A minibinder against the thioredoxin domain of rice protein disulfide isomerase-like 1-5

The starting design is a 66-residue minibinder that rests two helices and nearby loops against a mostly loop-built surface of its target, the thioredoxin domain of protein disulfide isomerase-like 1-5 from Oryza sativa subsp. japonica.

Target sequence: LLEGTLPPYFRSEPVPEEKGPIEKVVGRTFDSSVLESPQNVFLEVHAPWCVDCEAISKNVEKLAKHFNDLGQTNLKFARIDASVNEHPKLQINNYPTLLLYPAQDKSNPIKLSKKSNLKDMAKFVKEKLQ

Starting design: QLNLTRAERQALQFVLEAGPEVAAEEDPNDDKPADPNATPEQRYRKQARREYRYLMPKIMRQLAQQ

The predicted pose of the binder on its target:
Amino acid sequence: LLEGTLPPYFRSEPVPEEKGPIEKVVGRTFDSSVLESPQNVFLEVHAPWCVDCEAISKNVEKLAKHFNDLGQTNLKFARIDASVNEHPKLQINNYPTLLLYPAQDKSNPIKLSKKSNLKDMAKFVKEKLQ
Amino acid sequence: QLNLTRAERQALQFVLEAGPEVAAEEDPNDDKPADPNATPEQRYRKQARREYRYLMPKIMRQLAQQ
């Protein structure tokens, strides 16, 4: 990473203890947990004002359980609250946004449609892991 | 004086563009998922109302602390 002039302050929550099948990512851990992770990362970006985030988060939880039950170890599920966490490489203007960061190409995350049903989303993710 | 993230500042700008009087309207269905058949105008107004409800208490708290 290049540092130029003093960078703008980027807000972050404190680093959480990891719990459960979906990792809570904060501004300070975005590099290590997402960009530098050796796994494919499915990232949900949410905000407290988000109209559809509760419903989408429930579907993401089901998706995470599905892949965990299949024993998929090269896929990590994560979420980040954009209202209190910022990162220069995460520039999102609507919520929720669902991103798949391929293990082999973290510079080109794939935006998933939040209108996809759970079955189609699982199929899409499985195809991108291959 | 206001201490808002970039995302919160974008949300505030959206509220101001929609009109604070429109964003301040109350709709008992705003805590539910968007109607799949909602028009773009209905979705726009619902988003503005939810952003207003999130932002206004935070802004008022910060102004009270000046």
């Amino acid at each position: 990473l290049l540092e130029g002039t003093l960078p703008p302050y980027f807000r972050s929550e404190p680093v959480p203890e990891e719990k459960g099948p979906i990792e809570k990512v904060v501004g300070r851990t975005f590099d290590s947990s997402v960009l530098e992770s050796p796994q494919n990362v499915f990232l949900e970006v949410h905000a407290p004002w988000c109209v559809d985030c509760e419903a989408i988060s429930k579907n993401v939880e089901k998706l995470a359980k599905h892949f965990n039950d299949l024993g998929q170890t090269n896929l990590k599920f994560a979420r980040i609250d954009a209202s209190v966490n910022e990162h220069p490489k995460l520039q999102i203007n609507n919520y929720p946004t669902l991103l798949l960061y391929p293990a082999q190409d973290k510079s080109n995350p794939i935006k998933l449609s939040k209108k996809s049903n759970l079955k189609d989303m699982a199929k899409f993710v499985k195809e991108k892991l291959q | 004086q206001l201490n808002l993230t970039r995302a919160e500042r974008q949300a505030l700008q959206f509220v101001l563009e929609a009109g604070p009087e429109v964003a301040a309207e109350e709709d008992p269905n705003d805590d539910k998922p968007a109607d799949p058949n909602a028009t773009p105008e209905q979705r726009y107004r619902k988003q503005a109302r939810r952003e207003y409800r999130y932002l206004m208490p935070k802004i008022m708290r910060q102004l009270a602390q000046q």

The binder surrounds target W49 with A7, E8 and A11 from helix 1 and with R50, E51 and Y54 from helix 3. Near its N-terminus it meets target R11, S83 and E86, while binder K46 and A34 reach target V51 and D52, respectively. All structures and outcomes here are computed, not measured, and may be mistaken.

Binder N3, in the loop before helix 1, hydrogen-bonds to target R11. Is the N3D mutant predicted to strengthen or weaken binding? It is predicted to strengthen it, and it becomes the reference, the best design so far and the base for further edits. D3 forms a salt bridge with R11. Aspartate is nearly the same shape as asparagine, so the gain probably comes from its negative charge.

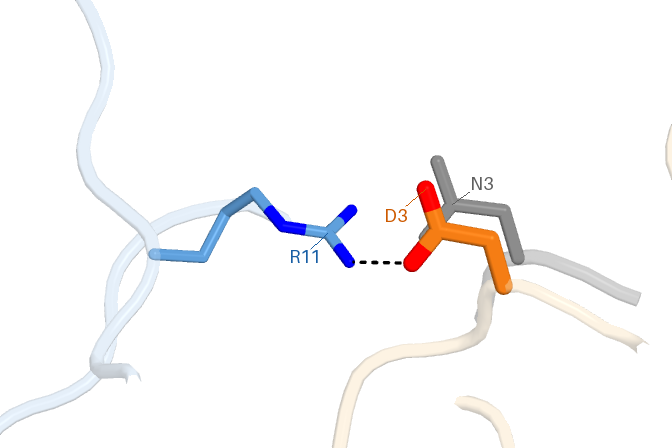
N3D beside target R11, with the old side chain in gray, the new one in orange and the target in blue. Throughout, dashed lines are the polar contacts of just the one model drawn; a bond that most other predictions lack is treated as absent in the text.

In this reference, binder R6 on helix 1 hydrogen-bonds to target Q91 and, through its backbone, to target E86. If the reference acquires R6K, which way would binding move? Most likely sharply downward, so R6 stays. The mutant has no dependable bound pose. Lysine keeps the charge, which suggests that arginine's reach or its several hydrogen-bond donors matter here.

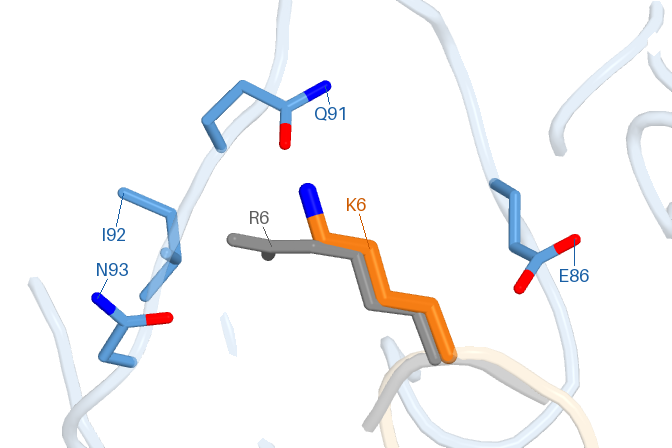
R6K overlaid on the reference pose, with target E86, Q91, I92 and N93.

Binder A11, also on helix 1, lies against target W49. Would ordering A11F give me a better binder than I have now? No, it is predicted to give a far worse one, and the edit is dropped. How this mutant would dock is uncertain. A phenyl ring may simply be too large for the space a methyl group fills beside the tryptophan.

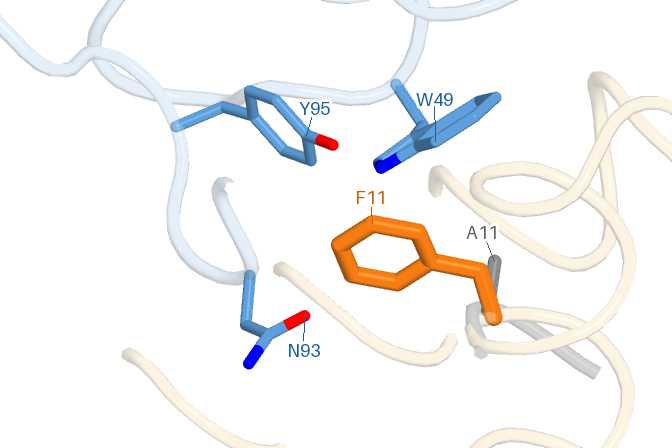
A11F with target W49, N93 and Y95.

Binder E8 touches target W49 from the same helix. Is E8V expected to tighten or loosen binding? It is expected to loosen it greatly, so E8 remains. No reliable complex emerges to show why. Although valine is more hydrophobic, it is short, branched near the backbone and less suited to helices, so it could lose the contact or unsettle helix 1.

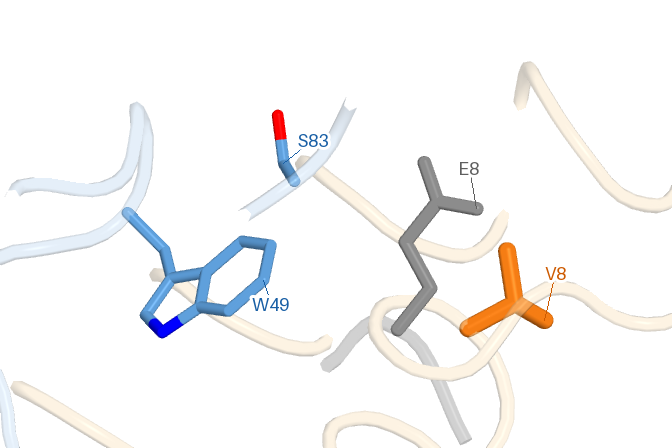
E8V placed on the reference pose, near target W49 and S83.

On helix 3, binder R43 forms a salt bridge with target D52. Suppose the reference takes on R43H: where does binding go? Upward, by prediction, and the new reference carries N3D and R43H. H43 hydrogen-bonds to D52 and rests against target V51. Binder A34 also gains contact with V51, while binder R50 loses a hydrogen bond to the backbone of target W49. The compact ring plausibly allows a closer fit around V51 that outweighs the lost interactions.

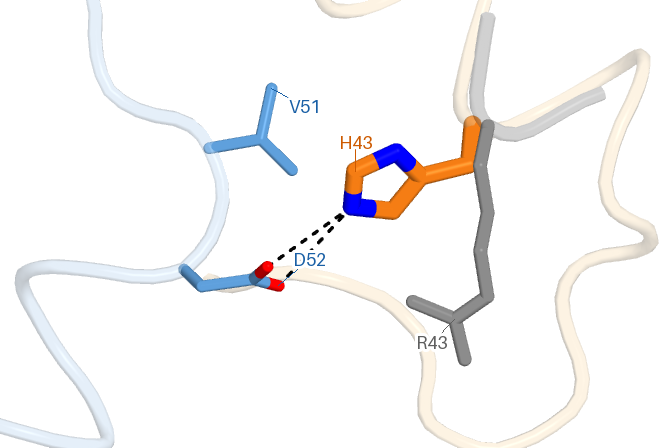
R43H next to target V51 and D52.

Binder R6 still has its backbone bond to target E86 and its hydrogen bond to target Q91. Would R6V be a better binder to order? No, it is computed to be worse, and the reference stands. V6 keeps the backbone bond but loses the one to Q91, a likely cost of a side chain with no polar group.

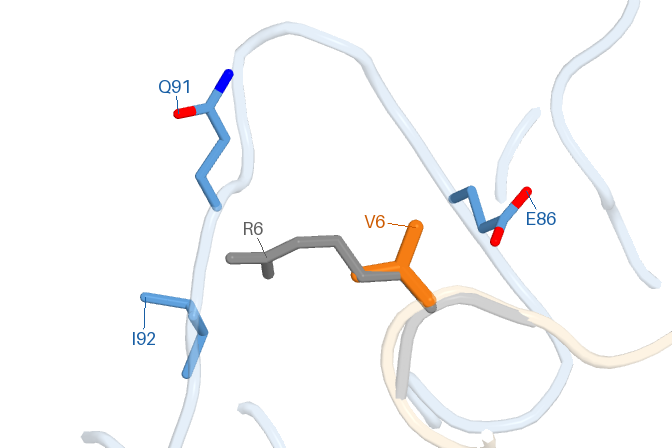
R6V with target E86, Q91 and I92.

Binder D3 pairs its charge with target R11. Is the D3G mutant predicted to bind more strongly or more weakly? Much more weakly, in the prediction, so D3 is retained. G3 offers R11 a backbone hydrogen bond, and binder Q47 gains a bond to the backbone of target V51. These apparently cannot replace the salt bridge, and glycine may also make the loop too flexible.

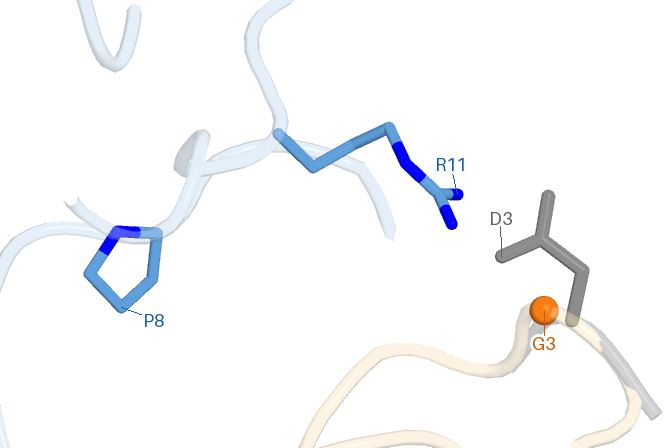
D3G alongside target P8 and R11.

Binder A7, on helix 1, nestles against target W49 and A82. Were the reference to acquire A7R, how would binding shift? Steeply downward, most likely, and A7 is kept. The mutant finds no convincing placement on the target. A long, charged side chain probably cannot fit where the helix approaches so closely.

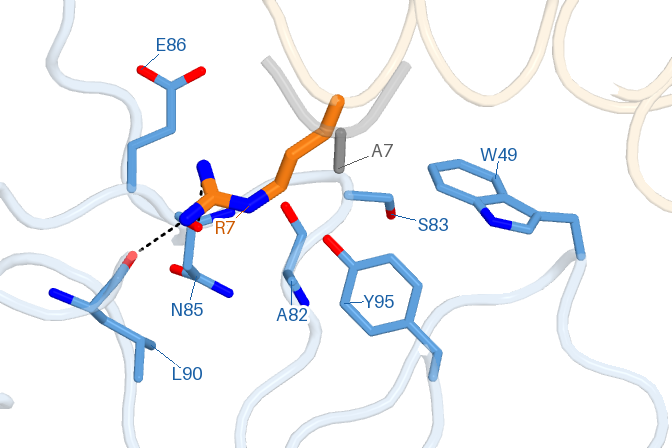
A7R among target residues including W49, A82, S83 and E86.

Binder Y54, on helix 3, leans on target P48 and W49. Would I get a better binder by ordering Y54V? No, a far worse one is expected, and the edit is discarded. The bound arrangement is unresolved. Aromatic rings pack well against proline and tryptophan, and valine presumably cannot supply that broad surface.

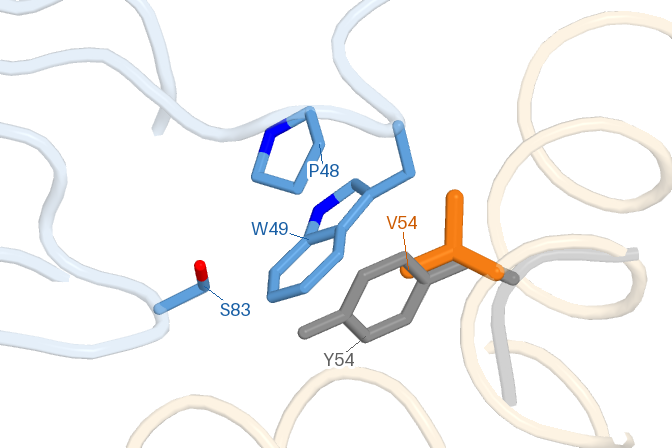
Y54V superimposed on the reference pose, with target P48, W49 and S83.

Binder Q47 contacts target V51 from helix 3. Should Q47W strengthen or weaken predicted binding? It weakens predicted binding severely, so Q47 stays. There is no trustworthy pose to inspect. A hydrophobic neighbor might seem to suit tryptophan, but the double ring may crowd an area where several binder residues already gather around V51.

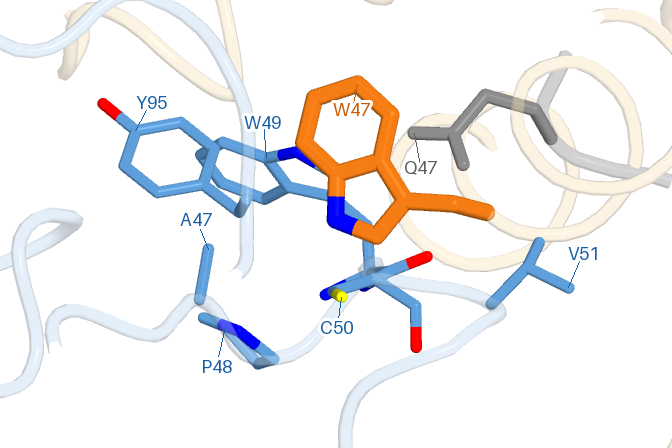
Q47W on the reference pose, near target P48, W49, C50 and V51.

Binder K32 sits in a loop and only grazes target E54. If K32R enters the reference, which direction does binding take? Probably neither: predicted binding stays about level, and the reference keeps K32. R32 makes no lasting contact with the target, which fits a peripheral position where either positive side chain contributes little.

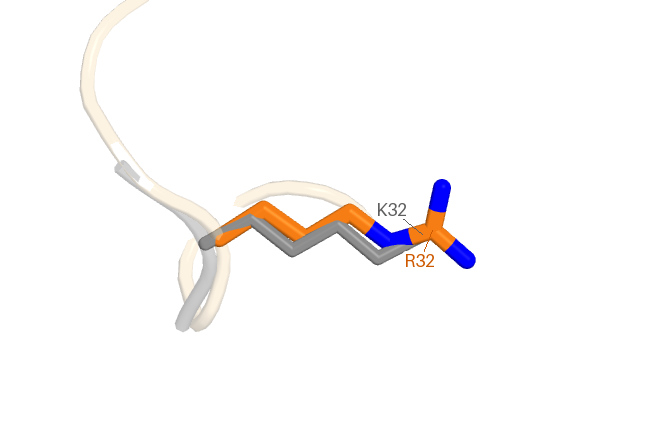
K32R, with no target residue near enough to be drawn.

Binder T5, just before helix 1, touches target R11, S83 and E86 and hydrogen-bonds to the S83 backbone. Would ordering T5H improve on my current binder? No, the prediction is for a much poorer one, and T5 remains. The mutant cannot be placed with confidence. Threonine's small size and hydroxyl seem matched to this polar niche, where a histidine ring could clash or miss the bond.

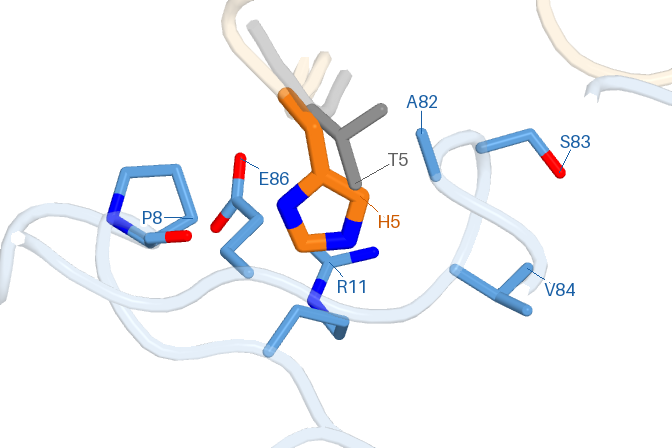
T5H overlaid on the reference pose, with nearby target residues including R11, S83 and E86.

Binder Q47 lies against target V51. Is Q47E predicted to help or hurt binding? It is predicted to hurt it badly and is not adopted. No clear docking mode appears. Because the shape hardly changes, charge is the likely cause: glutamate brings a negative group beside nonpolar V51 and near acidic target D52, and it gives up the amide's ability to donate hydrogen bonds.

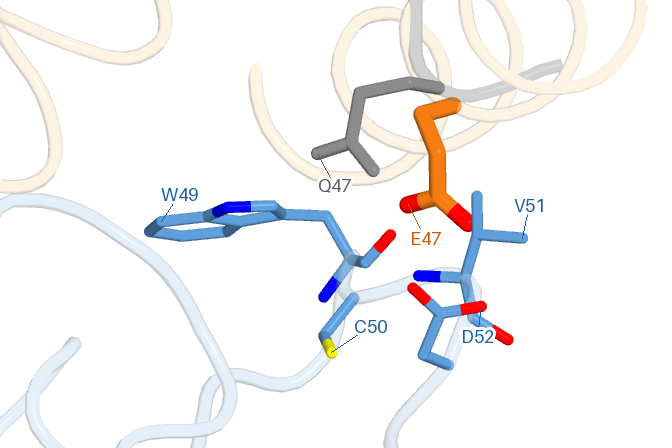
Q47E set on the reference pose, with target W49, C50, V51 and D52.

Binder Y54 covers target P48 and W49 with its ring. Imagine the reference with Y54S: which way does binding move? Far downward, most likely, so the tyrosine stays. The modelled complex is too uncertain to give contacts. Serine retains a hydroxyl and valine offers a small hydrophobic group, yet neither substitutes, pointing to the large ring as the useful feature.

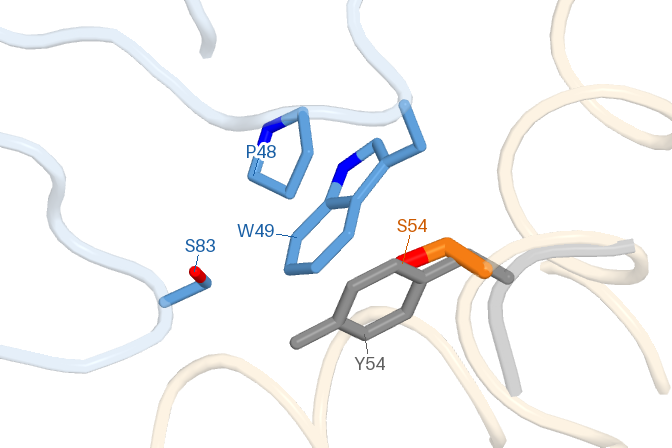
Y54S laid over the reference pose, beside target P48, W49 and S83.

Binder R6 links helix 1 to target E86 and Q91. Would an order for R6S bring a better binder? No, it is modelled as far worse, and R6 is kept. Like valine, S6 preserves only the backbone bond to E86. Together with the lysine result, this suggests a need for arginine's long, hydrogen-bonding side chain. The contacts do not explain why serine fares worse than valine.

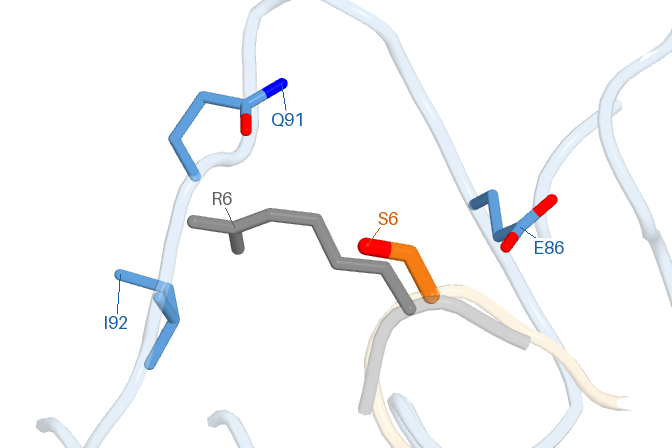
R6S near target E86, Q91 and I92.

Binder A34 touches target V51 from a loop. Is the A34K mutant expected to gain or lose affinity? It is expected to lose affinity, leaving the reference unchanged. K34 forms a salt bridge with target D52, but binder H43 loses its hydrogen bond to that residue. Binder R50 regains its bond to the backbone of target W49 while losing its packing there. The new charge pair seems to cost more in disturbed neighbors than it returns.

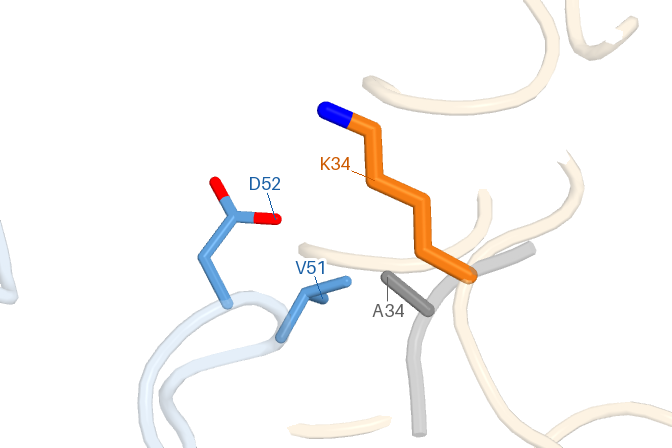
A34K with target V51 and D52.

If that same binder alanine against target V51 undergoes A34Y instead, where would binding head? Most likely a long way down, so A34 stays. No well-defined complex is predicted. With both larger replacements faring poorly, this loop appears to need a small residue to sit close to the target.

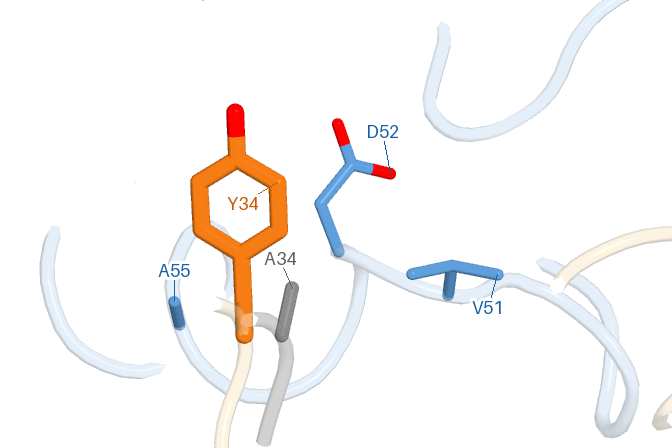
A34Y with target V51, D52 and A55.

Binder E51, on helix 3, rests on target W49. Would ordering E51M give me a better binder than the reference? Yes, a better one is predicted, and the edit is carried forward. M51 still contacts W49. Binder R6 gains a hydrogen bond to target N93, and binder Q47 gains bonds to the backbone of target W49 and V51. A flexible, nonpolar side chain probably suits the tryptophan better than a carboxylate does, and may let both helices settle more closely.

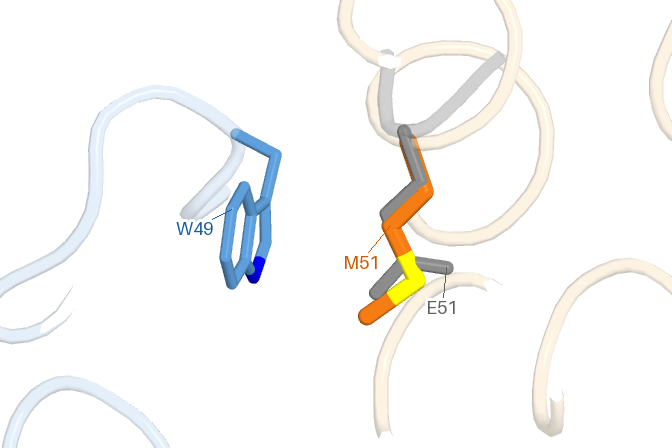
E51M beside target W49.

The best design overall combines N3D, R43H and E51M. It is predicted to bind far better than the starting design, and its interface is modelled with confidence.

Final design: QLDLTRAERQALQFVLEAGPEVAAEEDPNDDKPADPNATPEQHYRKQARRMYRYLMPKIMRQLAQQ

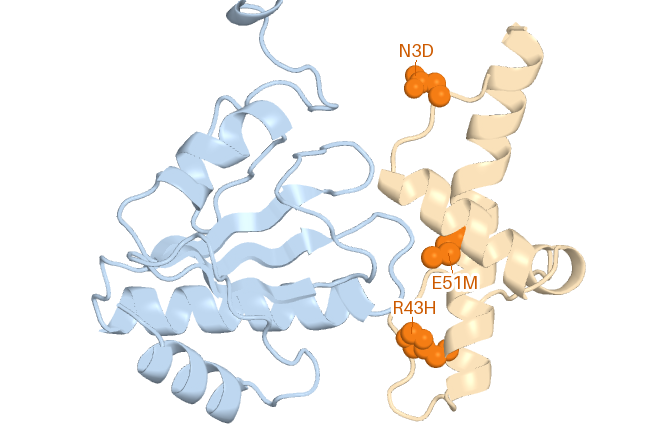
The whole final complex, with the target in pale blue, the binder in pale orange and the side chains changed from the start as orange spheres.

What does this target want from a binder? The predictions favor a close fit around target W49: small alanines at binder positions 7 and 11, an aromatic ring at 54 and nonpolar methionine at 51. Hydrophobicity alone is not enough, since glutamate is preferred to valine at 8. Around target V51 and D52, they favor a small residue at binder position 34, histidine at 43 and a neutral amide at 47 that can bond to the target backbone.

At the polar patch, the predictions favor a negative charge at binder position 3 facing target R11, compact threonine at 5 against target S83, and arginine at 6 reaching target Q91 and N93. Binder position 32 appears indifferent to the choice of lysine or arginine. The binder edits they discourage are added bulk at 5, 7, 11, 34 or 47, a negative charge at 47, and the loss of D3, R6 or the ring of Y54.